# Designing a helical minibinder against a Dabb family protein

The site on this Dabb family protein from Flavobacteriaceae posed a problem of mixed chemistry. Isoleucine, proline, leucine and phenylalanine side chains lay among lysines, acidic residues and amides, on helices and their adjoining loops. A binder had to cover the nonpolar patches while leaving the neighboring polar groups either a partner or access to water.

Target sequence: MEKTNNIEEKFIHLVYFWLKHPENTNDRKAFEQAMQKFLNTTKFAHNKHFGKPAATKRPVVDDSYTYCLKVTFKDIDEHNNYQIEPAHKLFIEEAKPLWERVLIYDSEM

Starting minibinder, 93 residues: QSKEEAKKIYEEMDKFYAENRDLIRDMANLLDKLNNDEDYSEDDLSDEQKKKLEEYKEKEKEFEKLMEKLKNLFSKYGYSPEELLEITKSASQ

Computed backbone of the complex, before any changes:
């Protein structure tokens, strides 16, 4: 029973977004709406986290990003389906005009 | 010519998105509202919304067949992550 979560956490997809205008509240609202809609419609992403820099302050903490997304997949095939599903393409279409930079870390056990 | 087969499937997926873009967007908005609005349920759907939902379900079956074909090709020929990414980028051009 508990091993289902371990299987779905074997592949972690971690994404950091820098918006073009991080102080623009309309842009933030648009990005958040696009992301929420995507996370409610994706068929392949699990264990979803969508957030912003925490209030921690240490020299090694990079808090320069605007948003952080974490999702997990059971394997690389599920990750590949995530990248091509219509919900993801719609998200890119809606959100990409709002960001200037994306940094991705993909990690597996 | 397994890479050419994969490229054709990716091209069909891109065509599916282009041909159904408005339906995909409308359904994503609908599903988002259904999932996030406690006071909104399937009973609140208009006849037009119900018709679009059924149309989308039928279109979704078409896309799932493309995904199954791609999965079978990857399983049969063992594409690497780099090869799959390259095929995807080529189909997007």
């Amino acid at each position: 029973m508990e091993k289902t979560n371990n299987i779905e956490e074997k592949f972690i997809h971690l994404v950091y977004f820098w918006l073009k205008h991080p102080e623009n509240t309309n842009d933030r609202k648009a990005f958040e709406q696009a992301m929420q809609k995507f996370l409610n419609t994706t068929k392949f992403a699990h264990n979803k986290h969508f957030g912003k820099p925490a209030a921690t302050k240490r020299p090694v903490v990079d808090d320069s990003y605007t948003y952080c997304l974490k999702v997990t997949f059971k394997d690389i095939d599920e990750h590949n389906n995530y990248q091509i599903e219509p919900a993801h393409k719609l998200f890119i279409e809606e959100a990409k005009p709002l960001w200037e930079r994306v940094l991705i870390y993909d990690s597996e056990m | 010519q397994s890479k050419e087969e994969a490229k054709k499937i990716y091209e069909e997926m891109d065509k599916f998105y282009a041909e159904n873009r408005d339906l995909i967007r409308d359904m994503a908005n609908l599903l988002d509202k259904l999932n996030n609005d406690e006071d909104y349920s399937e009973d609140d759907l208009s006849d037009e919304q119900k018709k679009k939902l059924e149309e989308y379900k039928e279109k979704e079956k078409e896309f799932e067949k493309l995904m199954e074909k791609l999965k079978n090709l990857f399983s049969k020929y063992g594409y690497s992550p780099e090869e799959l990414l390259e095929i995807t980028k080529s189909a997007s051009q």

All structures and outcomes here were computed rather than measured, so every effect on binding is a prediction. Each trial edited the best design so far, called the reference, and was compared with it. The starting design was the first reference, and all edits were made to the binder.

## Trial 1: E64R + L70Y

The E64R + L70Y variant scored below the reference. On binder helix 2, Glu64 had formed a salt bridge with target Lys43, and arginine put a positive charge beside that same lysine. Binder Leu70 had only grazed target Ile84, whereas the larger tyrosine rested against it. Charge repulsion may have outweighed the added packing, although neither edit was tested alone.

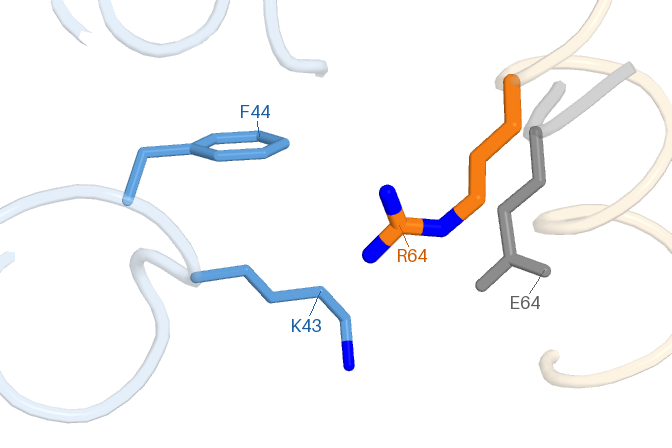
The E64R edit beside target Lys43 and Phe44, with the old side chain in gray, the new one in orange and target residues in blue. In every panel, a dashed line is a polar contact in that particular model; some don't hold up in repeat predictions, and the text doesn't count them.

## Trial 2: Y17K + N29D

Together, Y17K + N29D were predicted to weaken binding greatly. On binder helix 1, Tyr17 had lain against target Pro86, Lys89 and Leu90 while hydrogen-bonding to Glu93, and binder Asn29 had hydrogen-bonded to target Lys37. The variant could not be placed reliably on the target, so its contacts were unknown. Replacing an aromatic ring with a positive charge near target Lys89 was a plausible cause, but a contribution from N29D could not be excluded.

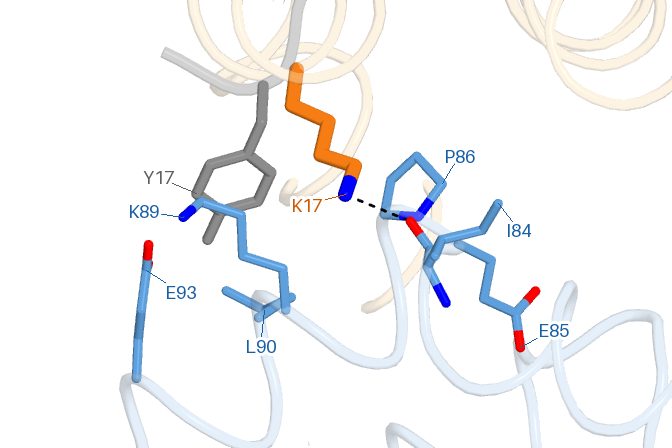
The Y17K edit with target Ile84, Glu85, Pro86, Lys89, Leu90 and Glu93.

## Trial 3: M67D

M67D was strongly disfavored by the calculation. Met67, on binder helix 2, had nestled against target Phe44 and Asn81. Aspartate formed a hydrogen bond to Asn81 but gave up the contact with the aromatic ring. A carboxylate is costly to remove from water, and the new bond probably could not repay that cost beside a nonpolar surface.

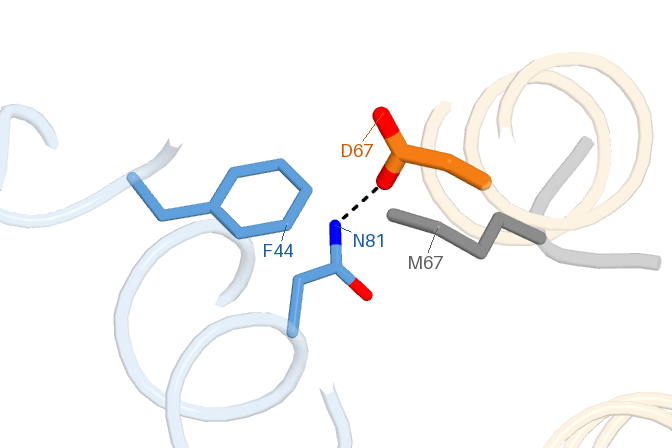
The M67D edit next to target Phe44 and Asn81.

## Trial 4: M13L + R21E

M13L + R21E produced a far poorer predicted binder. On binder helix 1, Met13 had contacted target Ile84, and Arg21 had leaned on target Glu93 and formed a salt bridge with it. No dependable model of the new complex emerged. Leucine preserved nonpolar character, while glutamate would have set one acid near another, so the charge reversal was the likelier cause, though the trial did not isolate it.

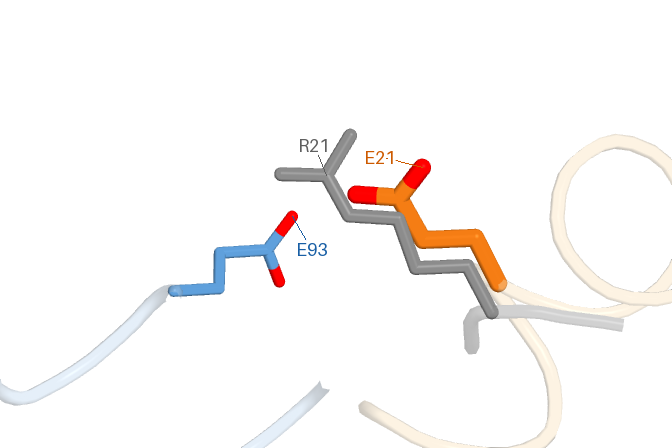
The R21E edit near target Glu93, with the variant superimposed on the earlier design's pose.

## Trial 5: F63W

F63W scored about level with the reference and was not kept. Phe63, on binder helix 2, had covered target Glu85 and Pro86. Tryptophan retained that coverage and also reached target Ile84. The position apparently had room for a larger aromatic ring, but the extra contact brought no clear predicted benefit.

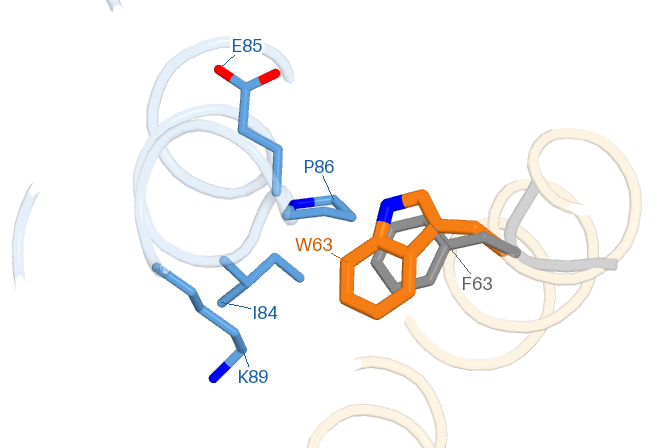
The F63W edit among target Ile84, Glu85, Pro86 and Lys89.

## Trial 6: E60L

Predicted binding was essentially unchanged by E60L, and the reference stood. Glu60, on binder helix 2, had made a salt bridge with target Lys43, whereas leucine merely brushed target Pro86. That ion pair seemed to contribute little on balance, as often happens when both charges can be well solvated apart.

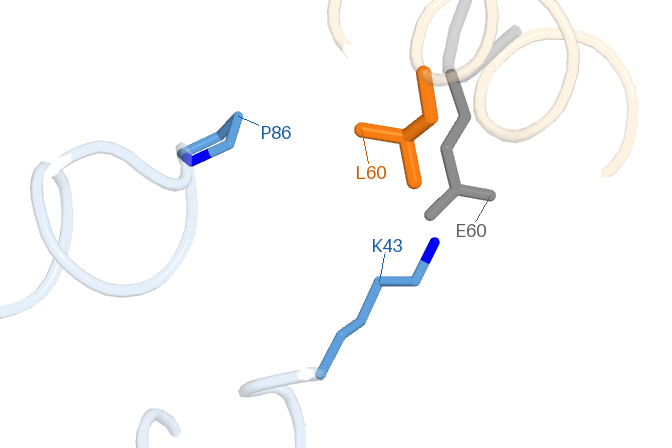
The E60L edit with target Lys43 and Pro86.

## Trial 7: E60P + M67L

The calculation neither favored nor disfavored E60P + M67L, so the pair was set aside. Binder Pro60 lost the salt bridge to target Lys43 and made no consistent contact. Binder Leu67 kept methionine's packing against target Phe44 and Asn81 and added Ile84. Elsewhere, binder Asn35 lost its hydrogen bond to the backbone of target Asn40. Proline usually strains a helix, so either it was tolerated here or leucine offset its cost.

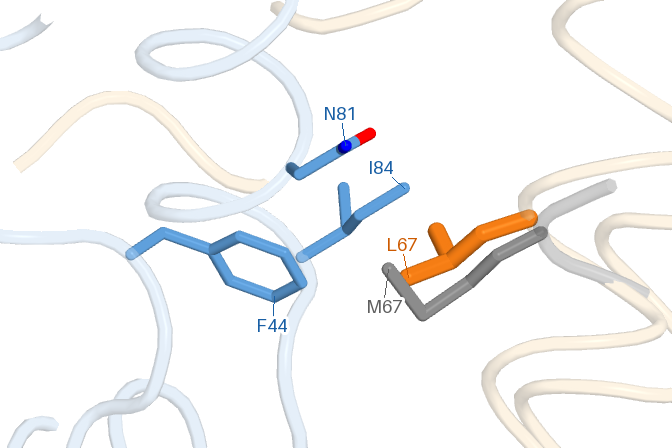
The M67L edit beside target Phe44, Asn81 and Ile84.

## Trial 8: Y17Q

With Y17Q, the design was predicted to bind much more weakly. Binder Tyr17 had spanned target Pro86, Lys89 and Leu90 and hydrogen-bonded to Glu93, but the glutamine variant had no trustworthy placement. This single edit showed that a change at position 17 was enough to unsettle the modeled complex. Glutamine can also donate a hydrogen bond, which suggested that tyrosine's broad ring or longer reach mattered.

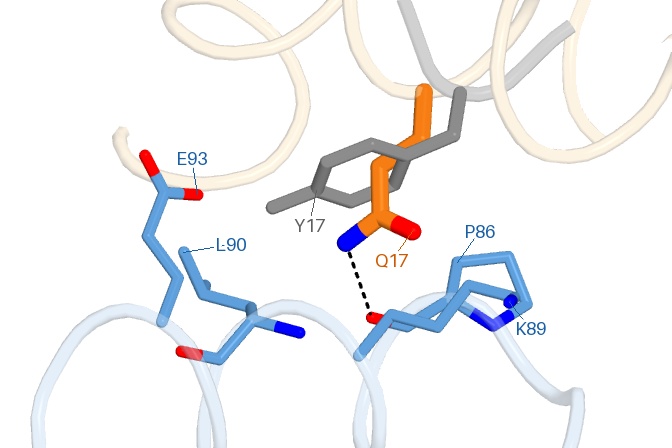
The Y17Q edit with target Pro86, Lys89, Leu90 and Glu93.

## Trial 9: A28Y + F63K

A28Y + F63K scored far below the reference. Ala28, on binder helix 1, had touched target Lys37. Tyrosine instead spread across target Thr41, Pro86, Ala87 and Leu90 and hydrogen-bonded to the Ala87 backbone. Binder Lys63 kept phenylalanine's contact with target Pro86 but not with Glu85, and binder Leu31 came away from target Thr41. Crowding at position 28, loss of the ring at position 63, or both could have outweighed the new contacts.

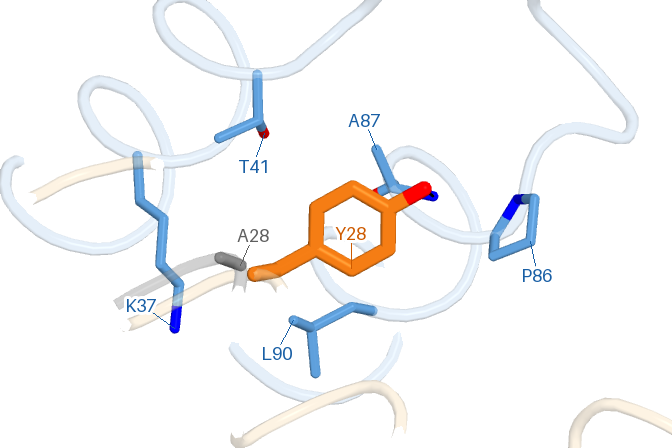
The A28Y edit among target Lys37, Thr41, Pro86, Ala87 and Leu90.

## Trial 10: Y17S

Y17S was heavily disfavored by the calculation. As with glutamine, the binder's position on the target became uncertain. Serine retained a hydroxyl group, but it was probably too short either to reach target Glu93 or to cover Pro86, Lys89 and Leu90 as tyrosine had.

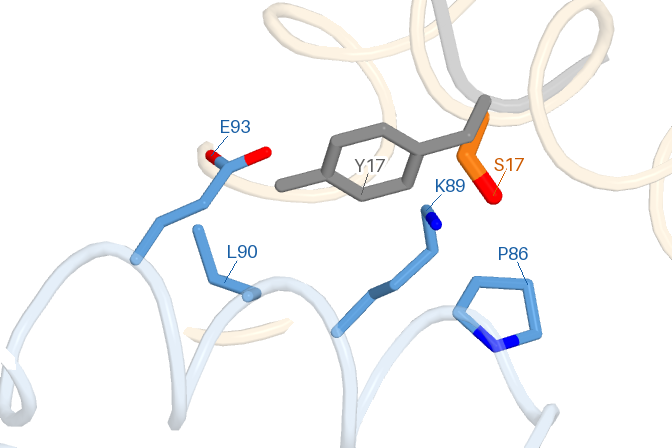
The Y17S edit near target Pro86, Lys89, Leu90 and Glu93.

## Trial 11: M13P + N36K

The M13P + N36K variant was predicted to bind more tightly and became the reference. Both edits lay in binder helix 1. Asn36 had only skimmed target Gln36 and Asn40, while the longer lysine formed a hydrogen bond to target Gln36. Binder Pro13 sat against target Ile84, as methionine had. The new bond may have helped, but the edits were not separated, and the contacts did not explain why a proline was accepted in this helix.

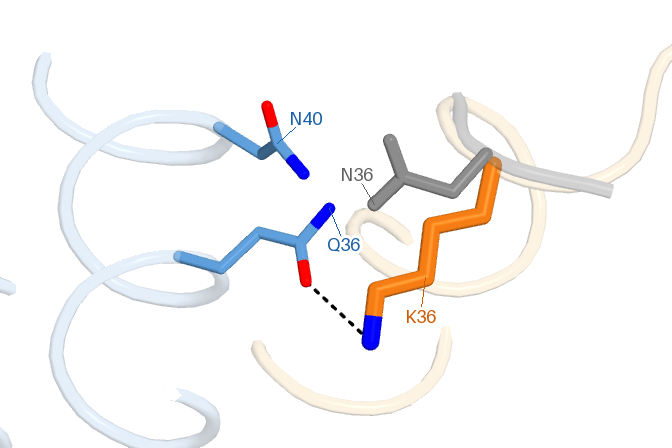
The binder's N36K edit beside target Gln36 and Asn40.

## Trial 12: L31A

L31A was predicted to weaken binding relative to the new reference. Leu31, on binder helix 1, had pressed against target Thr41, which alanine scarcely reached. Contacts appeared elsewhere, between binder Tyr10 and target Ile84 and between binder Phe74 and target Asn80, but they evidently did not compensate. Leucine's bulk probably helped to fill the space over Thr41.

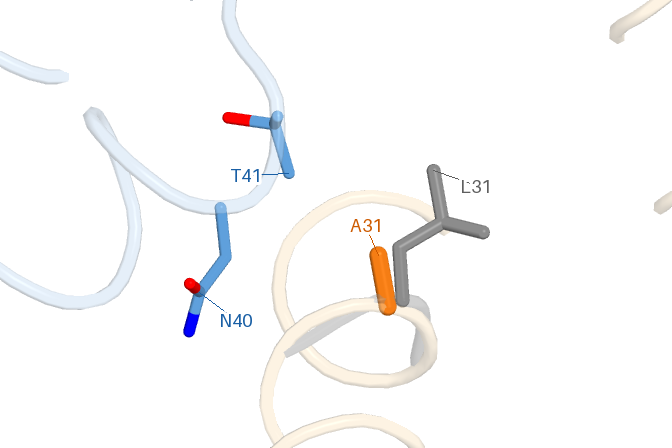
The L31A edit with target Asn40 and Thr41.

## Trial 13: M67A

M67A gave about as good a predicted binder as the reference and was not carried forward. Alanine lost methionine's contact with target Phe44 and hardly met Asn81. Meanwhile, binder Phe63 gained contact with target Phe44, binder Tyr10 with target Ile84, and binder Tyr17 with target Pro86, perhaps making up the difference. Since a small side chain was tolerated, the earlier M67D penalty more likely came from introducing charge than from removing methionine.

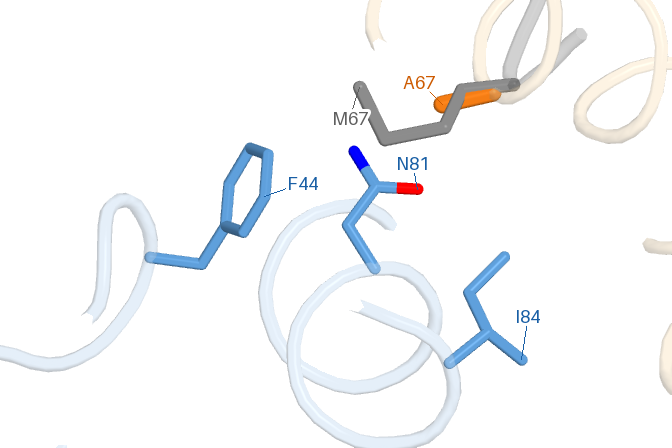
The M67A edit near target Phe44, Asn81 and Ile84.

## Trial 14: Y17M + N29Y

Y17M + N29Y made a much poorer predicted binder. Binder Met17 preserved tyrosine's packing against target Lys89 and Leu90 but lacked its hydrogen bond to Glu93. Binder Tyr29 made only glancing contact with target Lys37, to which asparagine had hydrogen-bonded, and binder Leu31 lost its hold on target Thr41. The result was consistent with a need for those polar bonds, although the loss could not be assigned to either edit.

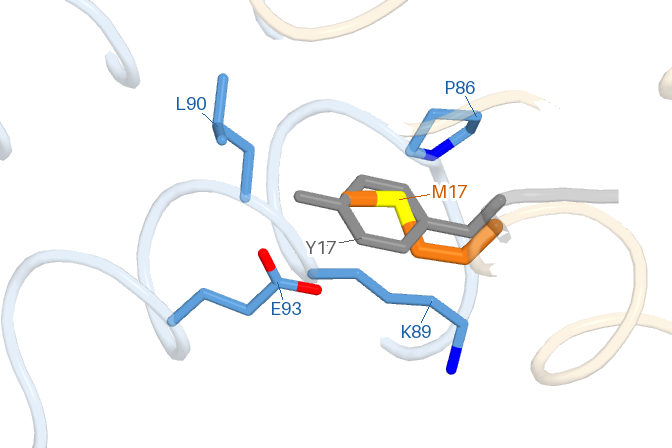
The Y17M edit with target Pro86, Lys89, Leu90 and Glu93.

## Trial 15: D14R + A28V

The calculation disfavored D14R + A28V. Asp14, on binder helix 1, had formed a salt bridge with target Lys89, and the like-charged arginine made little contact with it. Binder Val28 kept alanine's contact with target Lys37 and added Thr41, Ala87 and Leu90. However, the binder shifted, and its Leu31, Asn35 and Lys36 lost their interactions with target Thr41, Asn40 and Gln36, respectively. Either the charge reversal or wedging by the larger valine could have been responsible.

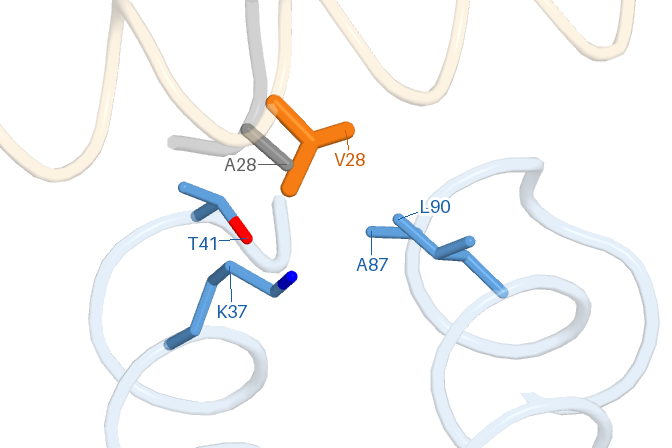
The A28V edit among target Lys37, Thr41, Ala87 and Leu90.

## Trial 16: Y79Q

Y79Q scored above the reference and was carried forward. Tyr79, in a binder loop, had made no persistent contact, whereas glutamine settled against target Asn80. The binder also moved, bringing its Phe74 onto Asn80 and drawing its Arg25 away from target Leu90. A smaller, flexible amide plausibly suited this polar part of the site, although the benefit may have come from the repositioning as much as from the direct contact.

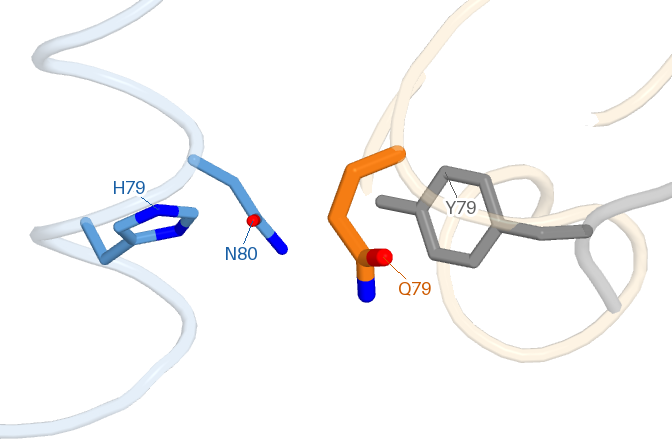
The Y79Q edit near target His79 and Asn80, with the old binder superimposed on the new pose.

## The final design

The best design carried M13P + N36K + Y79Q. It was a far better predicted binder than the starting design, and its interface was modeled with confidence.

Final sequence: QSKEEAKKIYEEPDKFYAENRDLIRDMANLLDKLNKDEDYSEDDLSDEQKKKLEEYKEKEKEFEKLMEKLKNLFSKYGQSPEELLEITKSASQ

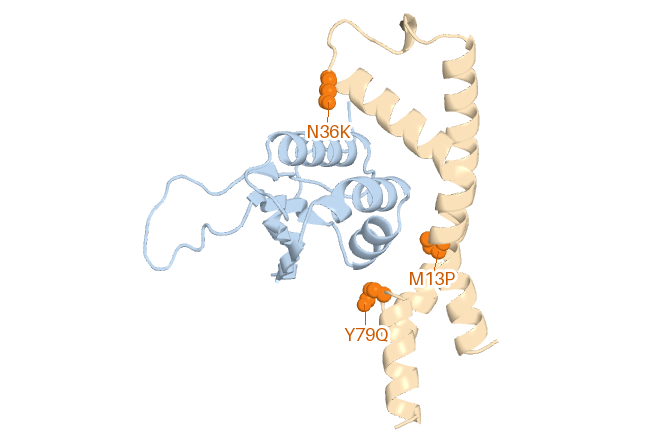
The whole final complex, with the target in pale blue, the binder in pale orange and side chains that differ from the start as orange spheres.

## What this target wants from a binder

The predictions most clearly favored tyrosine at binder position 17, with its ring against target Lys89 and Leu90 and a hydrogen bond to Glu93. Every variant that replaced it fared far worse, including the single edits to glutamine and serine. Paired edits gave less direct support for keeping binder Asp14 opposite target Lys89, binder Arg21 opposite target Glu93, and binder Asn29 beside target Lys37.

For packing, the calculation preferred leucine to alanine at binder position 31, over target Thr41. It accepted either phenylalanine or tryptophan at position 63, over target Glu85 and Pro86. Position 67, near target Phe44, tolerated the nonpolar methionine, leucine and alanine, while position 60 did not need its salt bridge. Glutamine was favored at loop position 79, beside target Asn80. Binder Pro13 and Lys36 were supported only as a pair, and the Lys36 hydrogen bond was not among the final contacts.

The predictions argued against aspartate at position 67 and, more tentatively, against like charges facing target Lys43, Lys89 or Glu93. Enlarging binder Ala28 also warranted caution: both variants that did so, each with a second edit, gained local contacts but lost binder Leu31's packing on target Thr41 and were predicted to bind more weakly.